A tyrosine on a strand of the target lies among the mixed aromatic and charged side chains of this binding site. The target is a DUF2314 domain-containing protein from an unclassified Caudoviricetes virus, possibly just one domain of it, and the binder is a nanobody. All structures and outcomes here come from a structural model and remain predictions that no experiment has checked.

Target sequence: MLRQKISFINGEEMNRLHPATFEIPSENFRRNVPDGAYVKVGLKKEGEMSERFWAKVTKSRVVDGNIRYEAEVSNDLVFYNYKFGDKIGFGPENVLGYTEN

Starting nanobody: QVQLVESGGGLVQAGGSLRLSCAASGSISSIFRMGWYRQAPGKQREVVATSFSGGRTYYADSVKGRFTISRDNDKNTVDLQMNNLKPEDTADYYCRALIAVSETKLKGYWGQGTQVTVSS

The two are predicted to dock like this:
């Protein structure tokens, strides 16, 4: 049984392809998001609209040499079946925005 | 520039009520999260109640059923109705807002605080 894939937007890839128009936080920031911080991420599915939203990082760890964040969804999504409080995981490549201060 | 101004603090007897208000002024596009924190002498600052842009709210267990947060998006205000106050609610109360400054950035702001004293 194959399910249609929902994935996180890869901001590093998008920045590489469109450096003048797709801006992302610095690599140093994206690799060092502290617990409790809100970051912006996005979901996409082929053939459908993407949706960007805020999530609160609750934990970070290193898995096979890569940084992984655990977070809680902090918006109710419209186009995807995620709601406030749902747990998600992503990497520095998926961090599209941040909270300053 | 954004400023948060709290009002409504004061001295009240146990069992009484107070209403705190916080107004955000300045260049405000949208407020993602706005709410109240408190800090009693010798204690760590704690969240009391918050309101998120989609209408979701959060209350600390110690205030559930006694405190009600309400938000007016037209006035960029958040109020905290505090009923059945206890001496344990005595603290400095601070407004905090997370406000969108671009599609990808939030910025946090604090008010200067308002004192609530609940006497027995």
């Amino acid at each position: 049984m194959l399910r249609q894939k929902i994935s996180f937007i890869n901001g590093e890839e998008m920045n590489r392809l469109h450096p003048a128009t797709f801006e992302i936080p610095s690599e140093n920031f994206r690799r060092n998001v502290p617990d409790g911080a809100y970051v912006k991420v996005g979901l996409k599915k082929e053939g459908e609209m993407s949706e960007r939203f805020w999530a609160k990082v609750t934990k970070s760890r290193v898995v096979d040499g890569n940084i992984r964040y655990e977070a809680e969804v902090s918006n109710d999504l419209v186009f995807y079946n995620y709601k406030f409080g749902d747990k998600i995981g992503f990497g520095p490549e998926n961090v599209l925005g941040y909270t300053e201060n | 520039q954004v400023q948060l101004v709290e009002s409504g603090g004061g001295l009240v007897q146990a069992g009484g009520s107070l209403r705190l208000s916080c107004a955000a002024s300045g260049s405000i596009s949208s407020i993602f999260r706005m709410g109240w924190y408190r800090q009693a002498p010798g204690k760590q600052r704690e969240v009391v109640a918050t309101s998120f842009s989609g209408g979701r709210t959060y209350y600390a267990d110690s205030v559930k059923g006694r405190f009600t947060i309400s938000r007016d998006n037209d006035k960029n205000t958040v109020d905290l109705q505090m009923n059945n106050l206890k001496p344990e609610d005595t603290a400095d109360y601070y407004c905090r807002a997370l406000i969108a400054v671009s599609e990808t950035k939030l910025k946090g702001y604090w008010g200067q605080g308002t004192q609530v004293t609940v006497s027995s």

Numbering runs sequentially along each chain, without an antibody scheme, and CDR1 to CDR3 are the nanobody's binding loops. Target residues are always marked as such; all others belong to the nanobody. Each candidate is built on and compared with the baseline, the best design so far.

## Candidate 1: Positions 53 and 108

Ser53 in CDR2 grazes target Asn75, while the backbone of Gly108 in CDR3 hydrogen-bonds to target Glu100 and Asn101. What follows from p.Ser53Asp with p.Gly108Val?

Result: Predicted binding is sharply reduced, and the model cannot place the nanobody reliably. Branched valine may disturb the backbone pairing, but the aspartate could also be responsible.

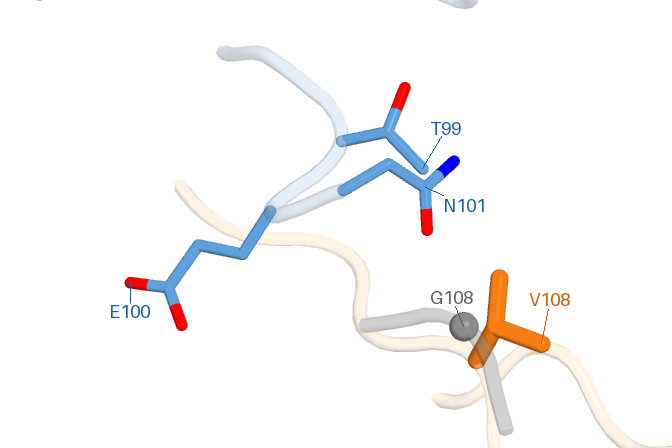
The site of p.Gly108Val by target Thr99, Glu100 and Asn101, with the old side chain gray, the new one orange and target residues blue. Here and below, any dashes link polar atoms that lie close in one sampled model; only those that persist from model to model count as bonds in the text.

## Candidate 2: Position 56

Arg56 in CDR2 forms a salt bridge with target Asp76 and rests against target Phe84. How does p.Arg56His compare?

Result: Computed binding goes up, and His56 joins the baseline. It hydrogen-bonds to target Asp76 and packs against both partners. A compact polar ring may suit this acidic and aromatic pair better than flexible arginine.

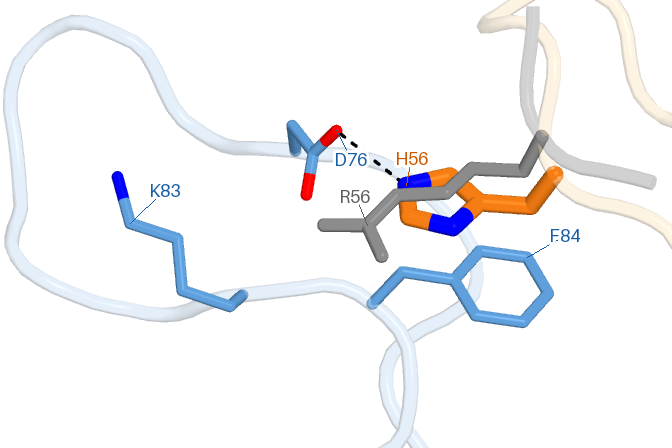
p.Arg56His near target Asp76 and Phe84.

## Candidate 3: Position 96

Arg96 in CDR3 hydrogen-bonds to target Asn101. What does p.Arg96Gln do?

Result: Predicted binding is essentially unchanged, so the baseline stands. Gln96 makes no lasting target contact, suggesting that the original bond contributes little.

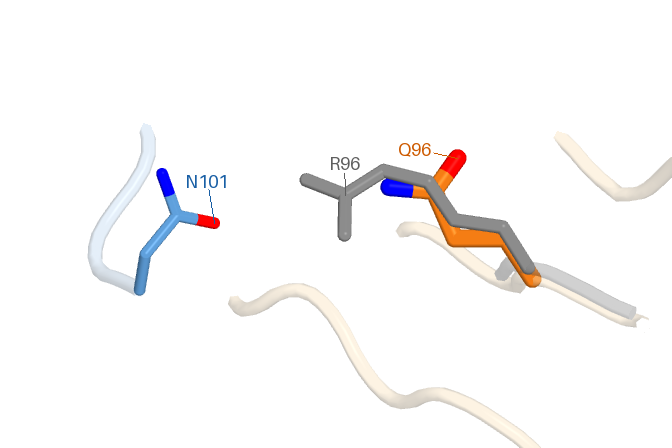
p.Arg96Gln near target Asn101.

## Candidate 4: Position 56

His56 bonds to target Asp76 and packs against it and target Phe84. What happens with p.His56Ser?

Result: The predicted loss is large. Ser56 retains only the contact with target Phe84, and is probably too short to span both partners.

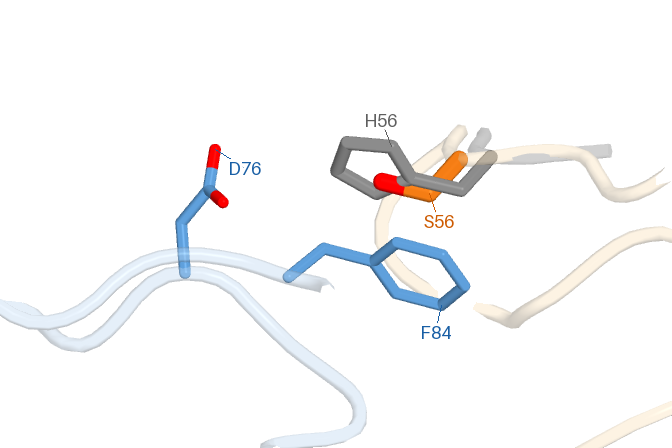
p.His56Ser near target Asp76 and Phe84.

## Candidate 5: Position 103

Glu103 in CDR3 hydrogen-bonds through its backbone to target Lys40. How does the charge reversal p.Glu103Arg fare?

Result: It underperforms in silico. The backbone bond survives, so the likely cost is placing a positive charge near target Lys40 and Arg52.

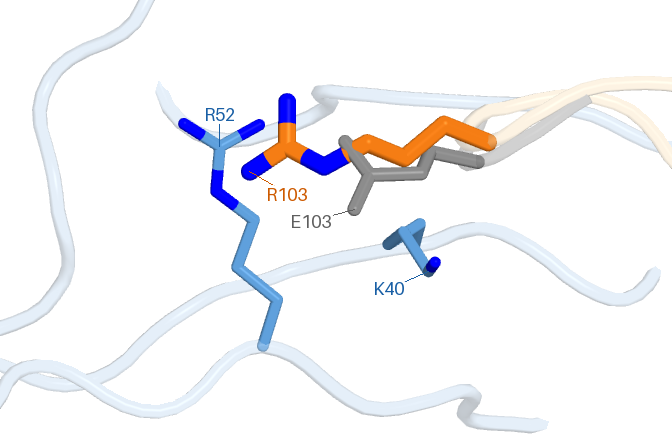
p.Glu103Arg near target Lys40 and Arg52.

## Candidate 6: Positions 98 and 106

In CDR3, Leu98 packs against target Tyr38. Leu106 lies against target Trp54 and Thr99, pairing its backbone with target Tyr98 and Glu100. What comes of p.Leu98Phe with p.Leu106Asn?

Result: Computed binding falls steeply. Phe98 leaves target Tyr38, while Asn106 keeps leucine's contacts and adds a bond to target Thr99. Despite new contacts elsewhere, Arg33, Glu103 and Gly108 each lose a hydrogen bond. Extra bulk at 98 or polarity at 106 may unsettle the loop.

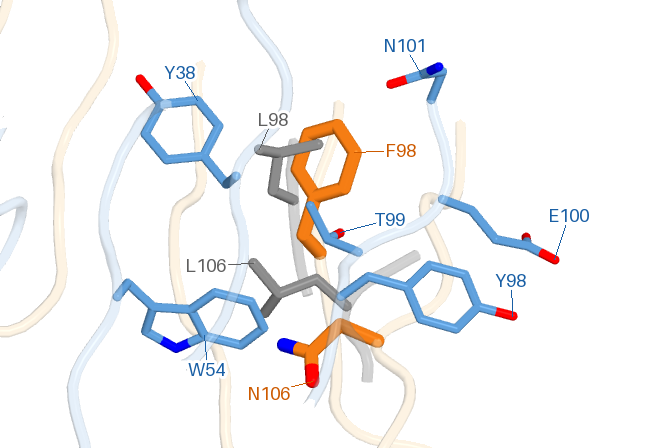
p.Leu98Phe and p.Leu106Asn near target Tyr38, Trp54 and Thr99.

## Candidate 7: Positions 32 and 106

Phe32 in CDR1 packs against target Tyr38, Trp54 and Ser74, and Leu106 also meets target Trp54. What is the effect of p.Phe32Ser with p.Leu106Ile?

Result: The pair is predicted to impair binding severely, leaving no dependable binding mode. Serine removes an aromatic surface and isoleucine moves a branch next to the backbone; either could spoil the fit.

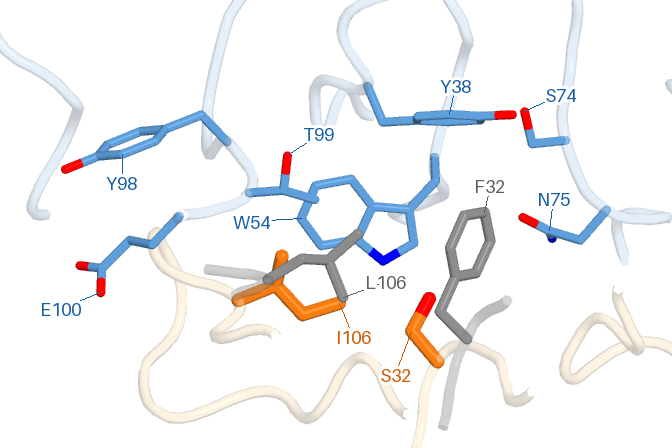
p.Phe32Ser and p.Leu106Ile near target Tyr38, Trp54 and Ser74.

## Candidate 8: Positions 33 and 106

Arg33 in CDR1 packs against and hydrogen-bonds to target Tyr38, while Leu106 contacts target Trp54 and Thr99. How do p.Arg33Thr and p.Leu106Val perform together?

Result: Predicted binding is greatly reduced. Thr33 loses hold of the target, whereas Val106 keeps the same partners and Thr104 gains target Glu23. Shorter side chains may pack less snugly, though their effects cannot be separated here.

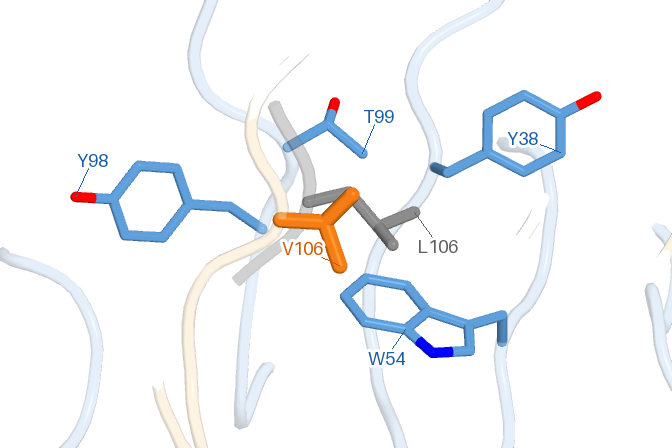
p.Leu106Val near target Trp54 and Thr99.

## Candidate 9: Positions 56, 100 and 104

His56 engages target Asp76 and Phe84. In CDR3, Ala100 has no stable contact, and Thr104 touches target Leu96 and pairs backbones with target Tyr98. What do p.His56Asn, p.Ala100Glu and p.Thr104Trp yield?

Result: Computed binding stays about level, and none is adopted. Asn56 loses target Asp76, and Trp104 keeps only the backbone bond. Salt bridges form from Glu100 to target Lys40 and from Glu103 to target Arg52, and Leu106 reaches target Tyr38. Gains and losses may cancel.

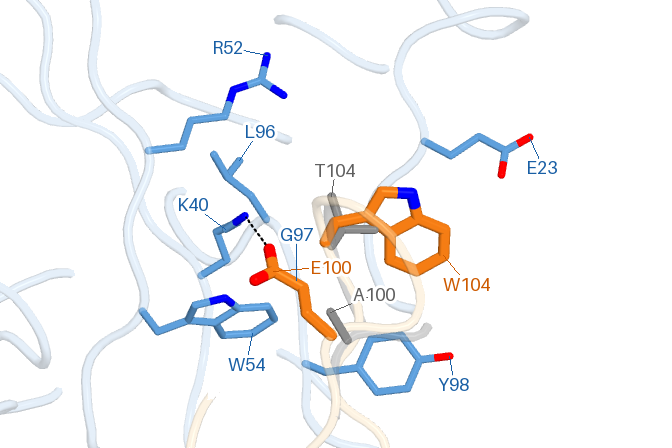
p.Ala100Glu and p.Thr104Trp near target Lys40, Arg52 and Leu96.

## Candidate 10: Positions 52 and 53

Phe52 in CDR2 packs against target Tyr38 and Phe84, while Ser53 brushes target Asn75. Where do p.Phe52Glu and p.Ser53Gly lead?

Result: The candidate underperforms badly in silico, with no trustworthy docking arrangement. A carboxylate probably suits these aromatic neighbours poorly, and glycine may also loosen the loop.

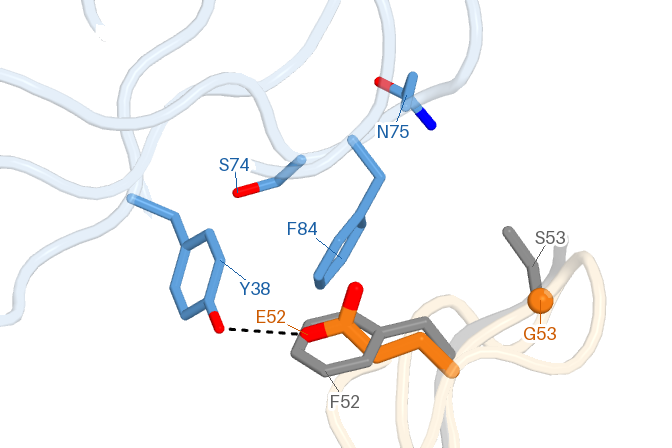
p.Phe52Glu and p.Ser53Gly near target Tyr38, Asn75 and Phe84.

## Candidate 11: Positions 52 and 100

Phe52 contacts target Tyr38 and Phe84, and Ala100 has no regular partner. What about p.Phe52Tyr with p.Ala100Glu?

Result: Predicted binding is improved, and both enter the baseline. Tyr52 keeps the aromatic packing and adds a hydrogen bond to target Tyr38. Glu100 forms a salt bridge with target Lys40, and both bonds to and packs against target Trp54. Leu106 gains target Tyr38, while His56 stops packing against target Asp76. Adding polar bonds while preserving the ring plausibly helps, but neither substitution can claim sole credit.

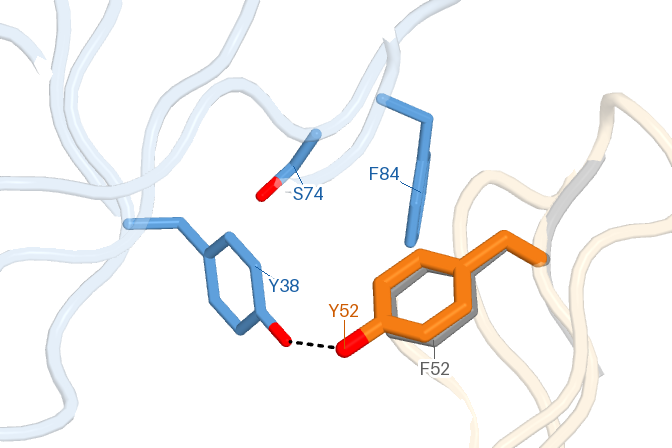
p.Phe52Tyr near target Tyr38 and Phe84.

## Candidate 12: Position 106

Leu106 now packs against target Tyr38, Trp54 and Thr99. What does p.Leu106Val do alone?

Result: Computed binding drops heavily, and the complex is no longer modelled with confidence. Shorter and branched near the backbone, valine probably fills this spot poorly. It may account for much of candidate 8's loss too.

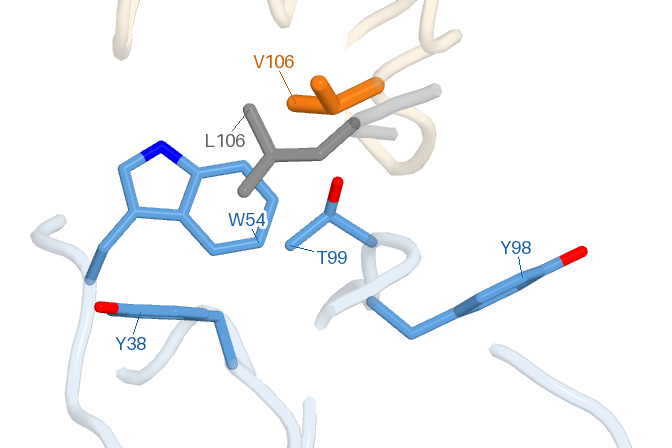
p.Leu106Val near target Tyr38, Trp54 and Thr99.

## Candidate 13: Positions 33, 102 and 104

Arg33 bonds to and packs against target Tyr38, Ser102 in CDR3 has no persistent contact, and Thr104 meets target Leu96 and Tyr98. How do p.Arg33Met, p.Ser102Thr and p.Thr104Val fare?

Result: The trio outperforms the baseline in silico and is carried forward. Met33 only skims target Tyr38, Thr102 stays unengaged, Val104 keeps just the backbone bond, and Glu100 stops packing against target Trp54. These contacts do not explain the gain, though they suggest that Arg33's bond is dispensable.

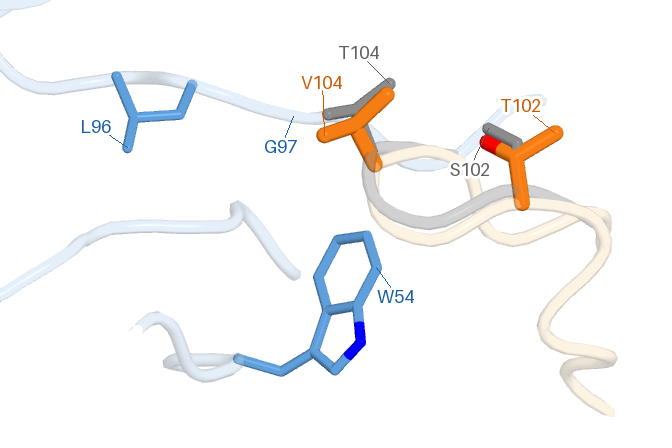
p.Ser102Thr and p.Thr104Val near target Trp54, Leu96 and Gly97.

## Candidate 14: Positions 50, 52 and 106

Thr50 in CDR2 makes no consistent contact, Tyr52 bonds to target Tyr38, and Leu106 packs against target Tyr38, Trp54 and Thr99. What follows from p.Thr50Val, p.Tyr52Leu and p.Leu106Met?

Result: Together they bring a predicted loss. Val50 remains unengaged, Met106 keeps leucine's partners, and some packing appears elsewhere. Leu52 still touches target Tyr38 and Phe84 but lacks the ring and hydrogen bond, which is one possible cause.

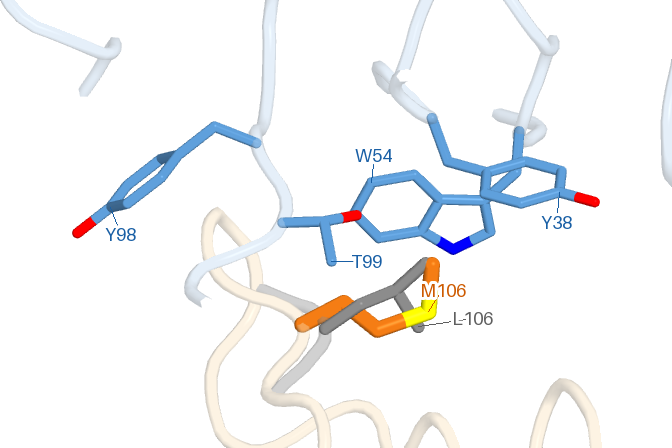
p.Leu106Met near target Tyr38, Trp54 and Thr99.

## Candidate 15: Position 106

Leu106 sits against two aromatic residues, target Tyr38 and Trp54. How does p.Leu106Phe compare?

Result: Predicted binding is much reduced. Phe106 keeps the same partners, but Glu100 loses its hydrogen bond to target Trp54. The ring may crowd its neighbours; considering valine too, shape seems to matter beyond hydrophobicity.

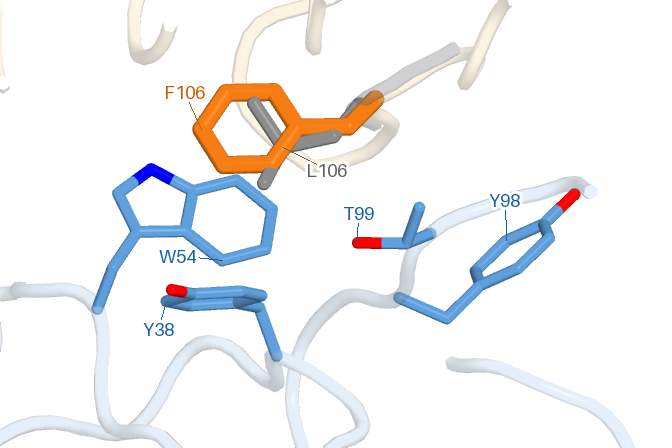
p.Leu106Phe near target Tyr38, Trp54 and Thr99.

## Candidate 16: Positions 32 and 52

Phe32 contacts target Tyr38, Trp54 and Ser74, while Tyr52 bonds to target Tyr38 and touches target Phe84. What happens with p.Phe32Val and p.Tyr52His?

Result: Computed binding goes far down. Val32 falls out of contact, His52 packs without hydrogen-bonding, and Glu100 loses its bond to target Trp54. Both smaller side chains probably leave the aromatic patch less well covered.

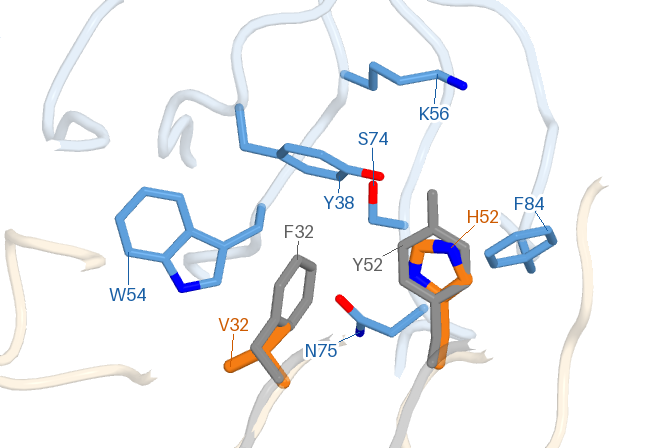
p.Phe32Val and p.Tyr52His near target Tyr38, Trp54 and Phe84.

## Candidate 17: Positions 56, 58 and 108

His56 bonds to target Asp76, Tyr58 in CDR2 grazes target Lys56, and Gly108 bonds to target Glu100 and Asn101. What do p.His56Asp, p.Tyr58His and p.Gly108Thr do?

Result: They are predicted to impair binding. Asp56 sits near target Asp76, making charge repulsion a likely contributor. His58 disengages, and although Thr108 bonds to both of glycine's partners, Arg96 loses its bond to the backbone of target Asn101.

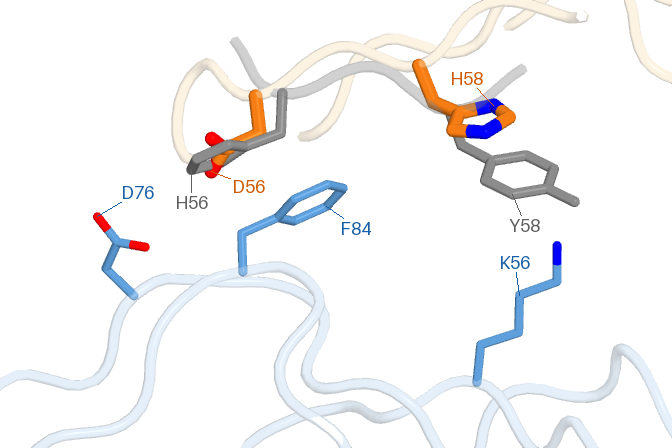
p.His56Asp and p.Tyr58His near target Lys56, Asp76 and Phe84.

## Candidate 18: Position 52

Tyr52 packs against target Tyr38 and Phe84, hydrogen-bonding to the former. How does p.Tyr52Trp perform?

Result: It underperforms in silico. Trp52 keeps target Phe84 but loses target Tyr38 entirely, with minor contact shifts elsewhere. The larger double ring apparently cannot settle against both.

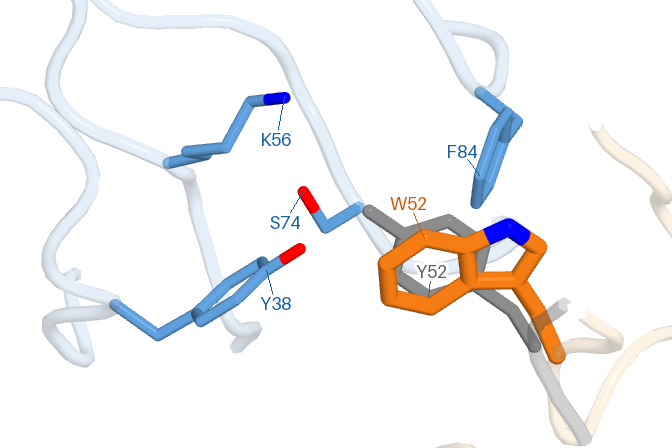
p.Tyr52Trp near target Tyr38 and Phe84.

## Candidate 19: Positions 56, 107 and 108

His56 engages target Asp76 and Phe84, Lys107 in CDR3 brushes target Glu100, and Gly108 bonds to target Glu100 and Asn101. What comes of p.His56Tyr, p.Lys107Asn and p.Gly108Arg?

Result: A large predicted loss follows. All three positions keep their partners, and Tyr56 and Arg108 add packing, while Arg96 loses its bond to the backbone of target Asn101. The contacts hardly explain the drop, although replacing glycine may strain the backbone.

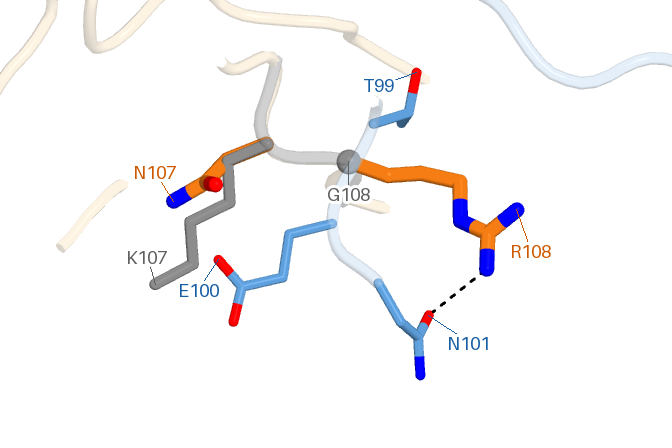
p.Lys107Asn and p.Gly108Arg near target Thr99, Glu100 and Asn101.

## What the predictions favor

Candidate 13 is the best design overall, with a confidently modelled interface and predicted binding far above that of the start. It carries p.Arg33Met, p.Phe52Tyr, p.Arg56His, p.Ala100Glu, p.Ser102Thr and p.Thr104Val.

Final nanobody: QVQLVESGGGLVQAGGSLRLSCAASGSISSIFMMGWYRQAPGKQREVVATSYSGGHTYYADSVKGRFTISRDNDKNTVDLQMNNLKPEDTADYYCRALIEVTEVKLKGYWGQGTQVTVSS

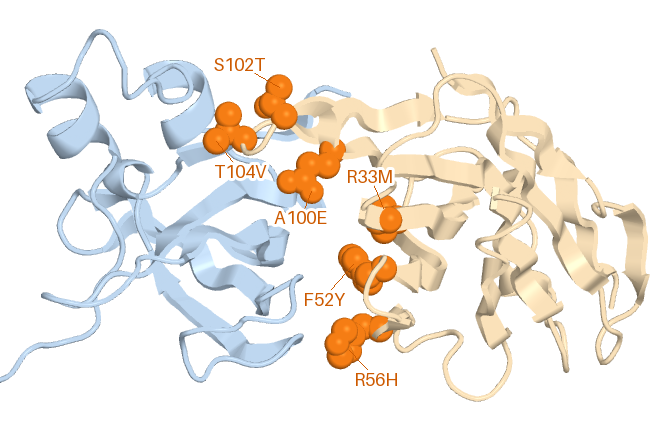
The whole final complex, with the target pale blue, the nanobody pale orange and side chains that differ from the start as orange spheres.

The predictions favor close-fitting cover for target Tyr38, Trp54 and Phe84, supplied by Phe32, Tyr52, Leu98 and Leu106. Leucine appears especially well matched at 106, where valine and phenylalanine each bring large predicted losses alone. Position 52 suits a single aromatic ring with a hydroxyl that can bond to target Tyr38.

Around that core, the model prefers histidine at 56, bridging target Asp76 and Phe84, and glutamates at 100 and 103 near target Lys40. CDR3 pairs its backbone with target Tyr98 and Glu100 through positions 104, 106 and 108, while Lys105 forms a salt bridge with target Glu100. The side-chain bonds of Arg33 and Arg96 seem expendable.

The predictions argue against tryptophan at 52, serine at 56 and arginine at 103. On evidence from combined substitutions only, they also discourage shrinking Phe32, placing an acid at 52 or 56, and replacing Gly108.